Scientist: The target is an ArsR family transcriptional regulator.

Target sequence: MSARMHLSSAQDAHPRPPGDSDAYARAAEVLALLGDRTRLILLKRLAGGEADVSTLTRASGAARPAVSQHLARLRLAGVVSTRKDGRRVVYSLPEGPVRRVVDEALRLTDR

Starting minibinder: GPFAPLPGETPEERIARIERKLRRVRLVFQTLPDIPRSDPEATEADRAEDRRAHERIAAEVLAAP

Backbone model:
């Protein structure tokens, strides 16, 4: 994602809607992305360390093309990062709010 | 098509929108492994389906407002 992302105002002295006008729409898009069984498995595995498509396919048990498609969508949304390692694309999940949301969502079903 | 002007859009806004779409399409294909040799364990059917899936995602990016 480029410099086209704008920082939200830091002025919290005034009664305002939270963040920018798009804050709820963006959060809803991220949550919808996380609302997929296979994508949650992939994100949880990436929280434990970076991995390529082959490793993530084995970890999820889903078909390789489906895993690849999920990872592309996560990358487009800026949820995961990629780097090239020779001919491989290696995915990582940065520390931050997505990792915490995934962990908490899994805790909701821990009982 | 996906590059047609939107209501009220200036030419400058249209160019910026098209450039953003093309960068996102490029990003989609950057996640596609090198099909001939990227993973010797992947089958030819897997590679073909990977390509089709990425093409579908790129089409979605192009079609979005």
């Amino acid at each position: 994602m480029s410099a086209r992302m704008h920082l939200s105002s830091a002025q919290d002295a005034h009664p305002r809607p939270p963040g920018d006008s798009d804050a709820y729409a963006r959060a809803a898009e991220v949550l919808a992305l996380l609302g997929d069984r296979t994508r949650l498995i992939l994100l949880k595995r990436l929280a434990g360390g970076e991995a390529d498509v082959s490793t993530l396919t084995r970890a999820s048990g889903a078909a390789r093309p489906a895993v690849s498609q999920h990872l592309a969508r996560l990358r487009l949304a800026g949820v995961v990062s990629t780097r090239k390692d020779g001919r491989r694309v290696v995915y990582s999940l940065p520390e931050g709010p997505v990792r915490r949301v995934v962990d908490e969502a899994l805790r909701l079903t821990d009982r | 098509g996906p590059f047609a002007p939107l209501p009220g859009e200036t030419p400058e806004e249209r160019i910026a929108r098209i450039e953003r779409k093309l960068r996102r399409v490029r990003l989609v294909f950057q996640t596609l492994p090198d099909i001939p040799r990227s993973d010797p364990e992947a089958t030819e059917a897997d590679r073909a389906e990977d390509r089709r899936a990425h093409e579908r995602i790129a089409a979605e990016v192009l079609a979005a407002p």

Colleague: All structures and binding effects here come from computation, not measurement.

Scientist: The first trial makes D50→N and A53→Q in the binder's helix 2. Is that neutral for binding?

Colleague: No, it's predicted to be detrimental. D50 grazes target R64, P65 and S68, and A53 rests against target Q69. The variant cannot be placed reliably, so the cause is unclear. The starting design remains the template, our best so far.

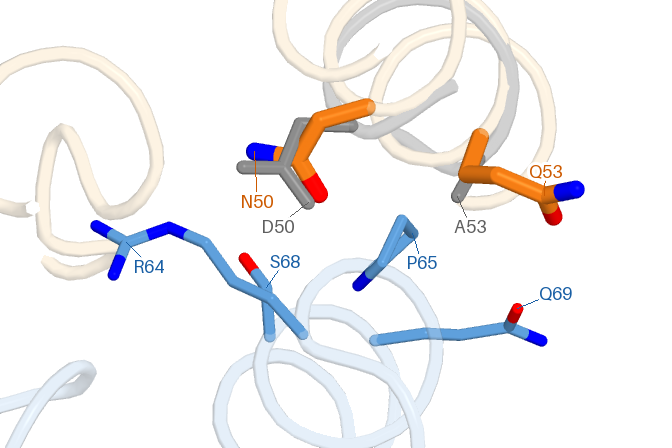
D50→N and A53→Q are overlaid on the earlier pose, with old side chains gray, new ones orange, and target R64, P65, S68 and Q69 blue. Dashes in these pictures mark polar contacts in a single prediction; the discussion ignores those that don't recur across predictions.

Scientist: Is the variant with R24→K in helix 1 and A42→T in the loop a poorer binder?

Colleague: No, it's modelled as equivalent. Lysine lies against target L76 as arginine does, while threonine loosens alanine's contact with target R64. That arginine trades a salt bridge with binder D39 for one with D50. The template stays.

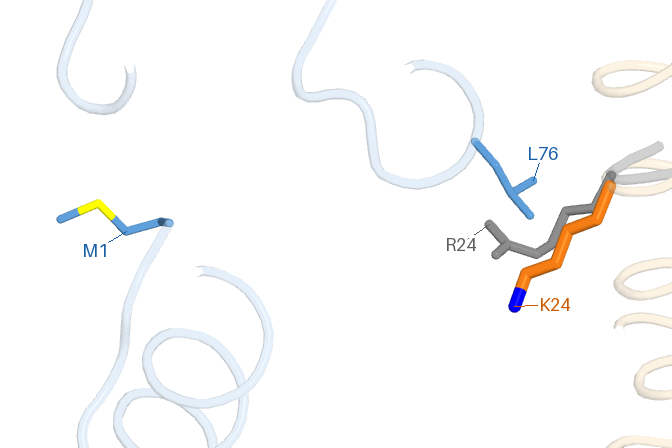
R24→K is shown with target M1 and L76.

Scientist: Is the interaction likely to be reinforced by A42→T with A53→G in helix 2?

Colleague: Yes, greatly, in the prediction, and this becomes the template. Both new residues only brush their target neighbours, R64 and Q69 respectively, while binder I35 gains contact with target R64, and D34 with target R87. Glycine may give the helices room to settle together, though neither substitution is tested alone.

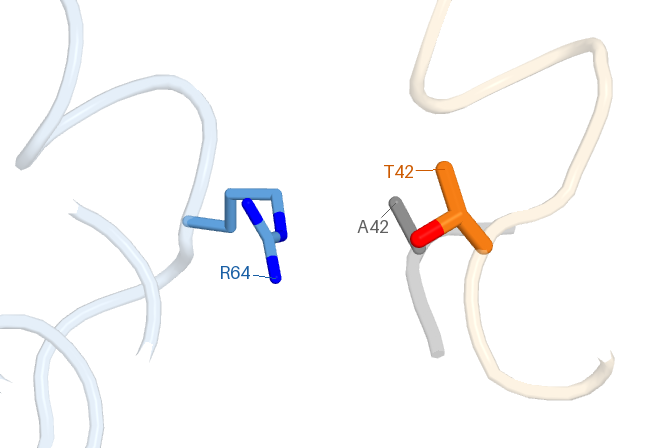
A42→T is shown beside target R64.

Scientist: Is R24→K with H54→F, in helix 2, a neutral change?

Colleague: No, it's computed to be highly detrimental. K24 still touches target L76 but loses the hydrogen bond this template's arginine makes to its backbone. F54 keeps histidine's contacts with target S68 and A72 and adds Q69, yet the recently gained D34 and I35 contacts disappear. A larger ring may fit poorly here.

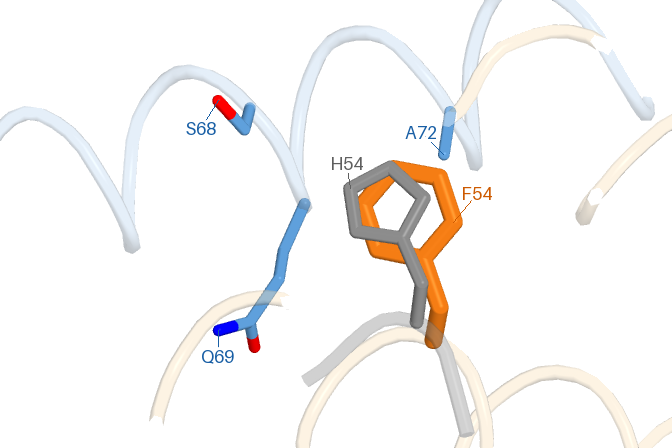
H54→F is shown with target S68, Q69 and A72.

Scientist: Do I35→W in the loop and E60→Q in helix 2 make a poorer binder?

Colleague: Yes, a poorer one is predicted. Isoleucine's packing against target R64 gives way to a glancing tryptophan contact with target R87. E60's salt bridge to target R73 becomes a hydrogen bond, as glutamine lacks the charge. Either loss could matter.

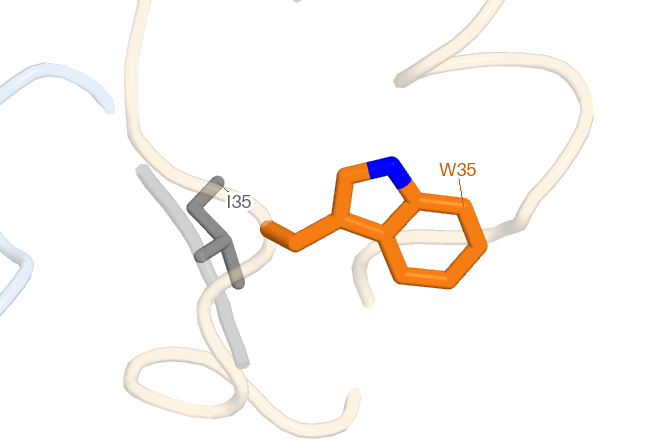
I35→W is shown with the old binder overlaid on the new pose.

Scientist: Are T31→E in helix 1 and D50→L in helix 2 likely to reinforce the interaction?

Colleague: No, they're expected to undermine it. T31 nestles among target A72, R75 and Y91, whereas glutamate forms a salt bridge with R75 and a hydrogen bond with target T82. L50 leans more firmly on target P65. Perhaps these gains don't repay the lost packing around A72.

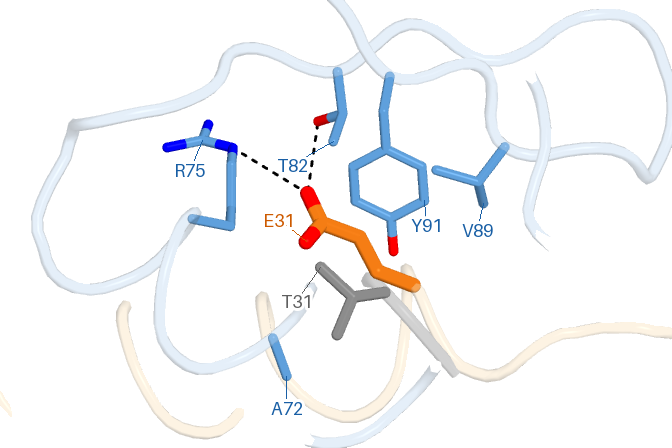
T31→E is shown among target A72, R75, T82, V89 and Y91.

Scientist: Are I35→V and E60→F neutral as far as binding goes?

Colleague: No, they're predicted to be very harmful, and no dependable binding pose emerges. Valine shortens the side chain that meets target R64, and phenylalanine cannot form a salt bridge with target R73, so both may contribute.

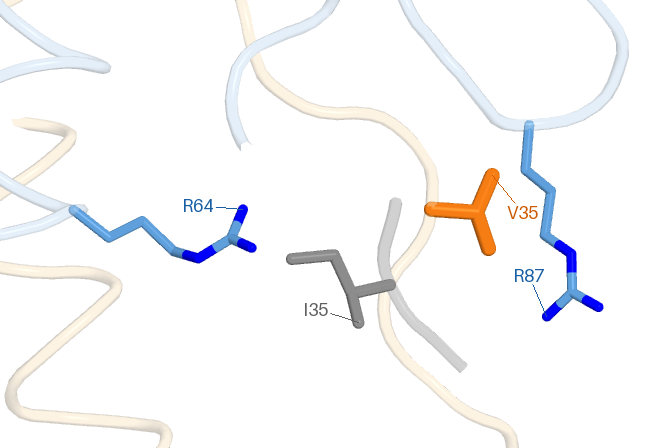
I35→V is overlaid on the earlier pose near target R64 and R87.

Scientist: Is the variant with E49→S and E60→L, both in helix 2, a poorer binder?

Colleague: Yes, far poorer by prediction, with its placement uncertain. In the template, E49 lies against target P65 and E60 pairs with target R73. Removing two negative charges plausibly reduces attraction to this arginine-rich surface.

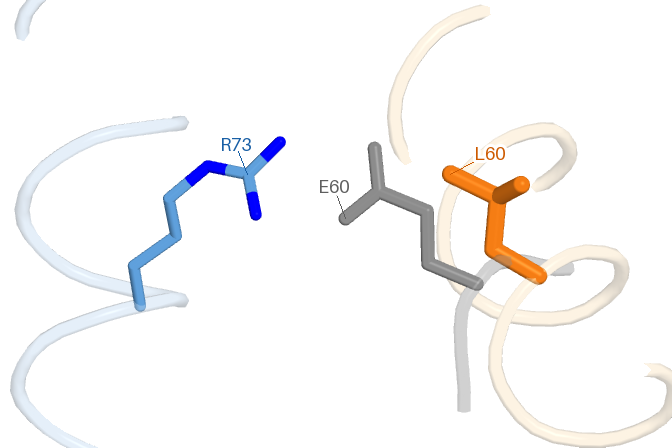
E60→L is overlaid on the earlier pose beside target R73.

Scientist: Is binding likely to be reinforced by L27→S in helix 1 with E49→D?

Colleague: No, it's expected to be severely undermined. L27 covers target R75 and L76, while serine offers only a hydrogen bond to R75. D49 still meets target P65, but the binder shifts and its T31 loses target A72 and Y91. Lost hydrophobic packing is a plausible cause.

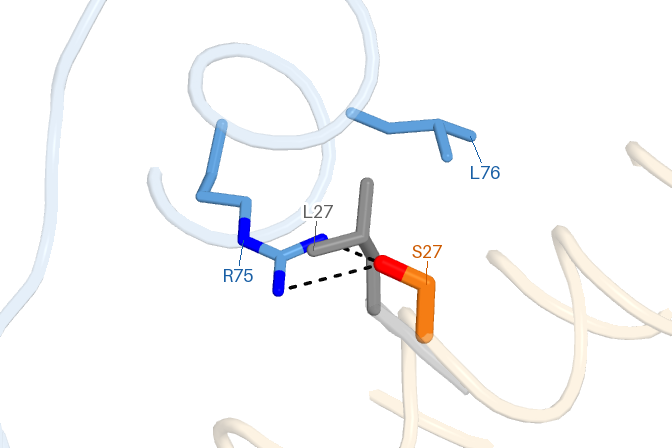
L27→S is shown with target R75 and L76.

Scientist: Is P33→I, near the end of helix 1, neutral when paired with H54→Y?

Colleague: No, the pair is computed to be strongly detrimental. P33 sits against target V53, and H54 against target S68 and A72. Tyrosine might crowd that site, but there is no trustworthy pose to confirm it.

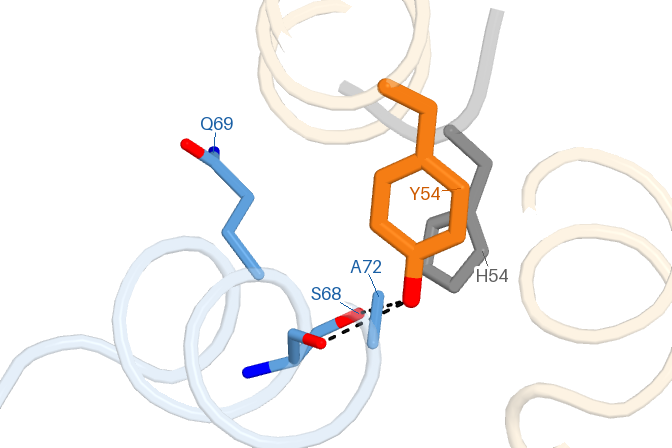
H54→Y is shown with target S68, Q69 and A72.

Scientist: Do R24→K and P33→E give a poorer binder?

Colleague: No, a better one is predicted, and it becomes the template. K24 keeps target L76 without the backbone hydrogen bond, and E33 gives up target V53 with no lasting replacement. However, the binder shifts: its D34 forms a salt bridge with target R75 and meets V89, and its T31 hydrogen-bonds to R75. The benefit may come from that rearrangement.

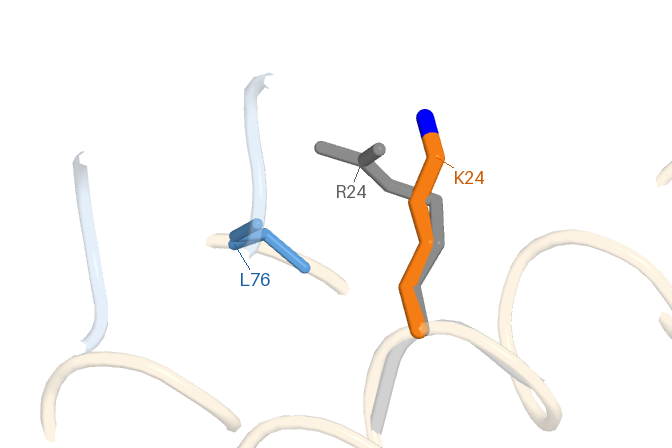
R24→K is shown beside target L76, with the old binder overlaid on the new pose.

Scientist: Are L22→R in helix 1 and E55→R in helix 2 likely to strengthen the interaction?

Colleague: No, they're expected to weaken it greatly. Neither position consistently touches the target, before or after. Elsewhere, binder I35 and P36 lose their packing, and E49 its hydrogen bond to target Q69. Added positive charge may be unfavorable, but the contacts offer no direct explanation.

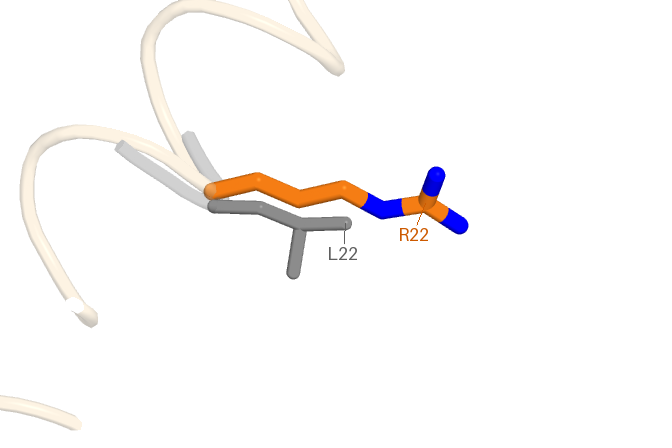
L22→R is shown in close-up.

Scientist: Are E13→S in helix 1 and D46→N in helix 2 neutral?

Colleague: No, they're modelled as detrimental. Serine loses glutamate's contact with target H14, while N46 stays against target P65 as aspartate does. The lost contact or the reduced negative charge could be responsible.

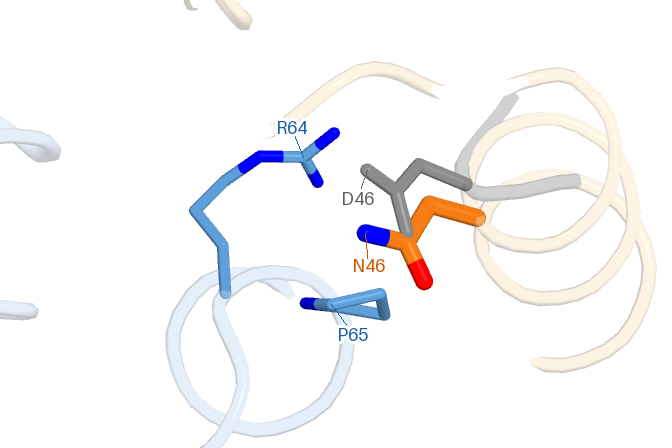
D46→N is shown with target R64 and P65.

Scientist: Is the variant with E9→F, in the opening loop, and E13→M a poorer binder?

Colleague: Yes, its predicted binding is poorer. F9 reaches target P17 and P18, where E9 has no stable partner, but M13 loses target H14. Again two acidic side chains go, which may outweigh the new packing.

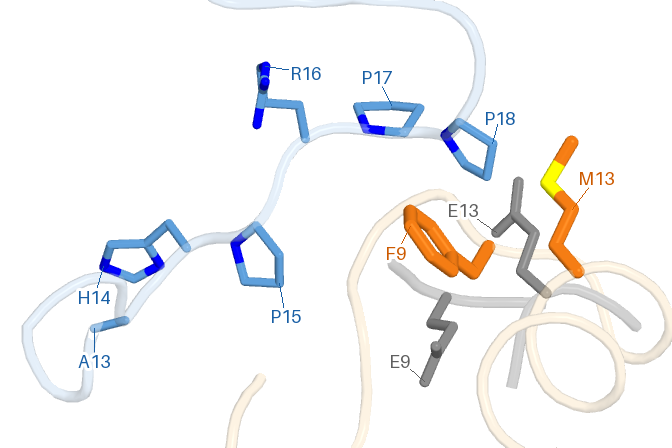
E9→F and E13→M are shown with target residues A13 through P18.

Scientist: Is the interaction likely to be reinforced by G53→D with H54→Y?

Colleague: No, it's predicted to be badly undermined, leaving no reliable pose. G53 skims target Q69, and H54 now rests on target S68 and Q69. Enlarging both may keep the helices apart.

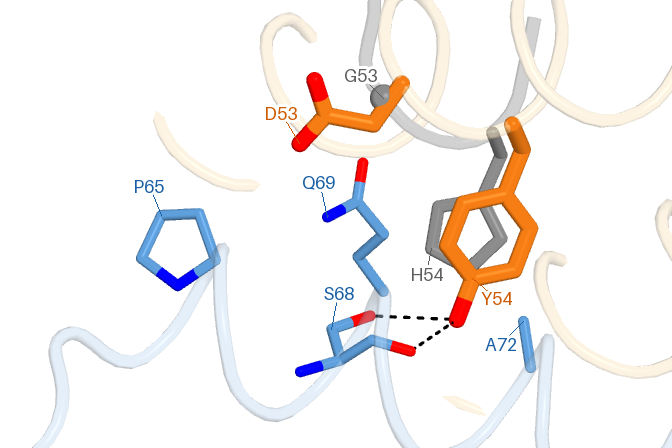
G53→D and H54→Y are shown with target P65, S68, Q69 and A72.

Scientist: Is E55→R with V61→I, in helix 2, a neutral change?

Colleague: Yes, it's computed to be about neutral, so the template stays. Position 55 still has no regular target partner, and isoleucine meets target L76 as valine does. This suggests E55→R alone doesn't explain the earlier drop with L22→R.

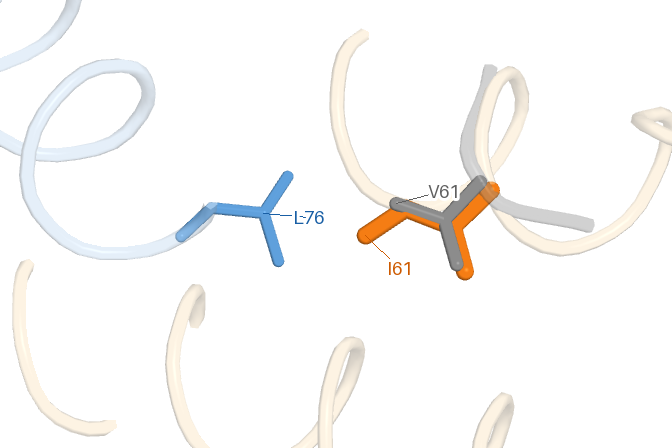
V61→I is shown beside target L76.

Scientist: Which design is best overall?

Colleague: The one carrying R24→K, P33→E, A42→T and A53→G. It has a confidently modelled interface and is predicted to bind far better than the start.

Its sequence: GPFAPLPGETPEERIARIERKLRKVRLVFQTLEDIPRSDPETTEADRAEDRRGHERIAAEVLAAP

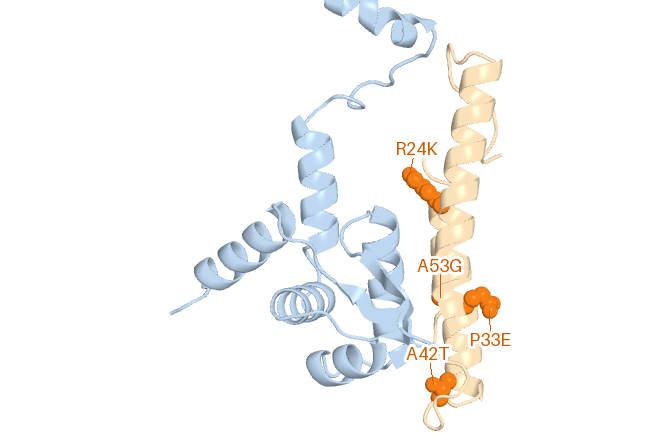
The final complex shows the target in pale blue and the binder in pale orange, with side chains that differ from the start as orange spheres.

Scientist: What does this target want from a binder?

Colleague: The predictions favor hydrophobic side chains at binder positions 27, 28 and 61 around target L76, with binder I57 against target Q69 and R73. They favor acidic partners for the target's arginines: D34 for R75, D50 for R64 and E60 for R73. Along the target helix from S68 to A72, they favor a close fit from binder T31, G53 and H54.

They disfavor enlarging binder positions 53 and 54, making 27 small and polar, or stripping acids from the interface, even when new contacts appear. Because the substitutions come in pairs, each preference for a single position remains an inference.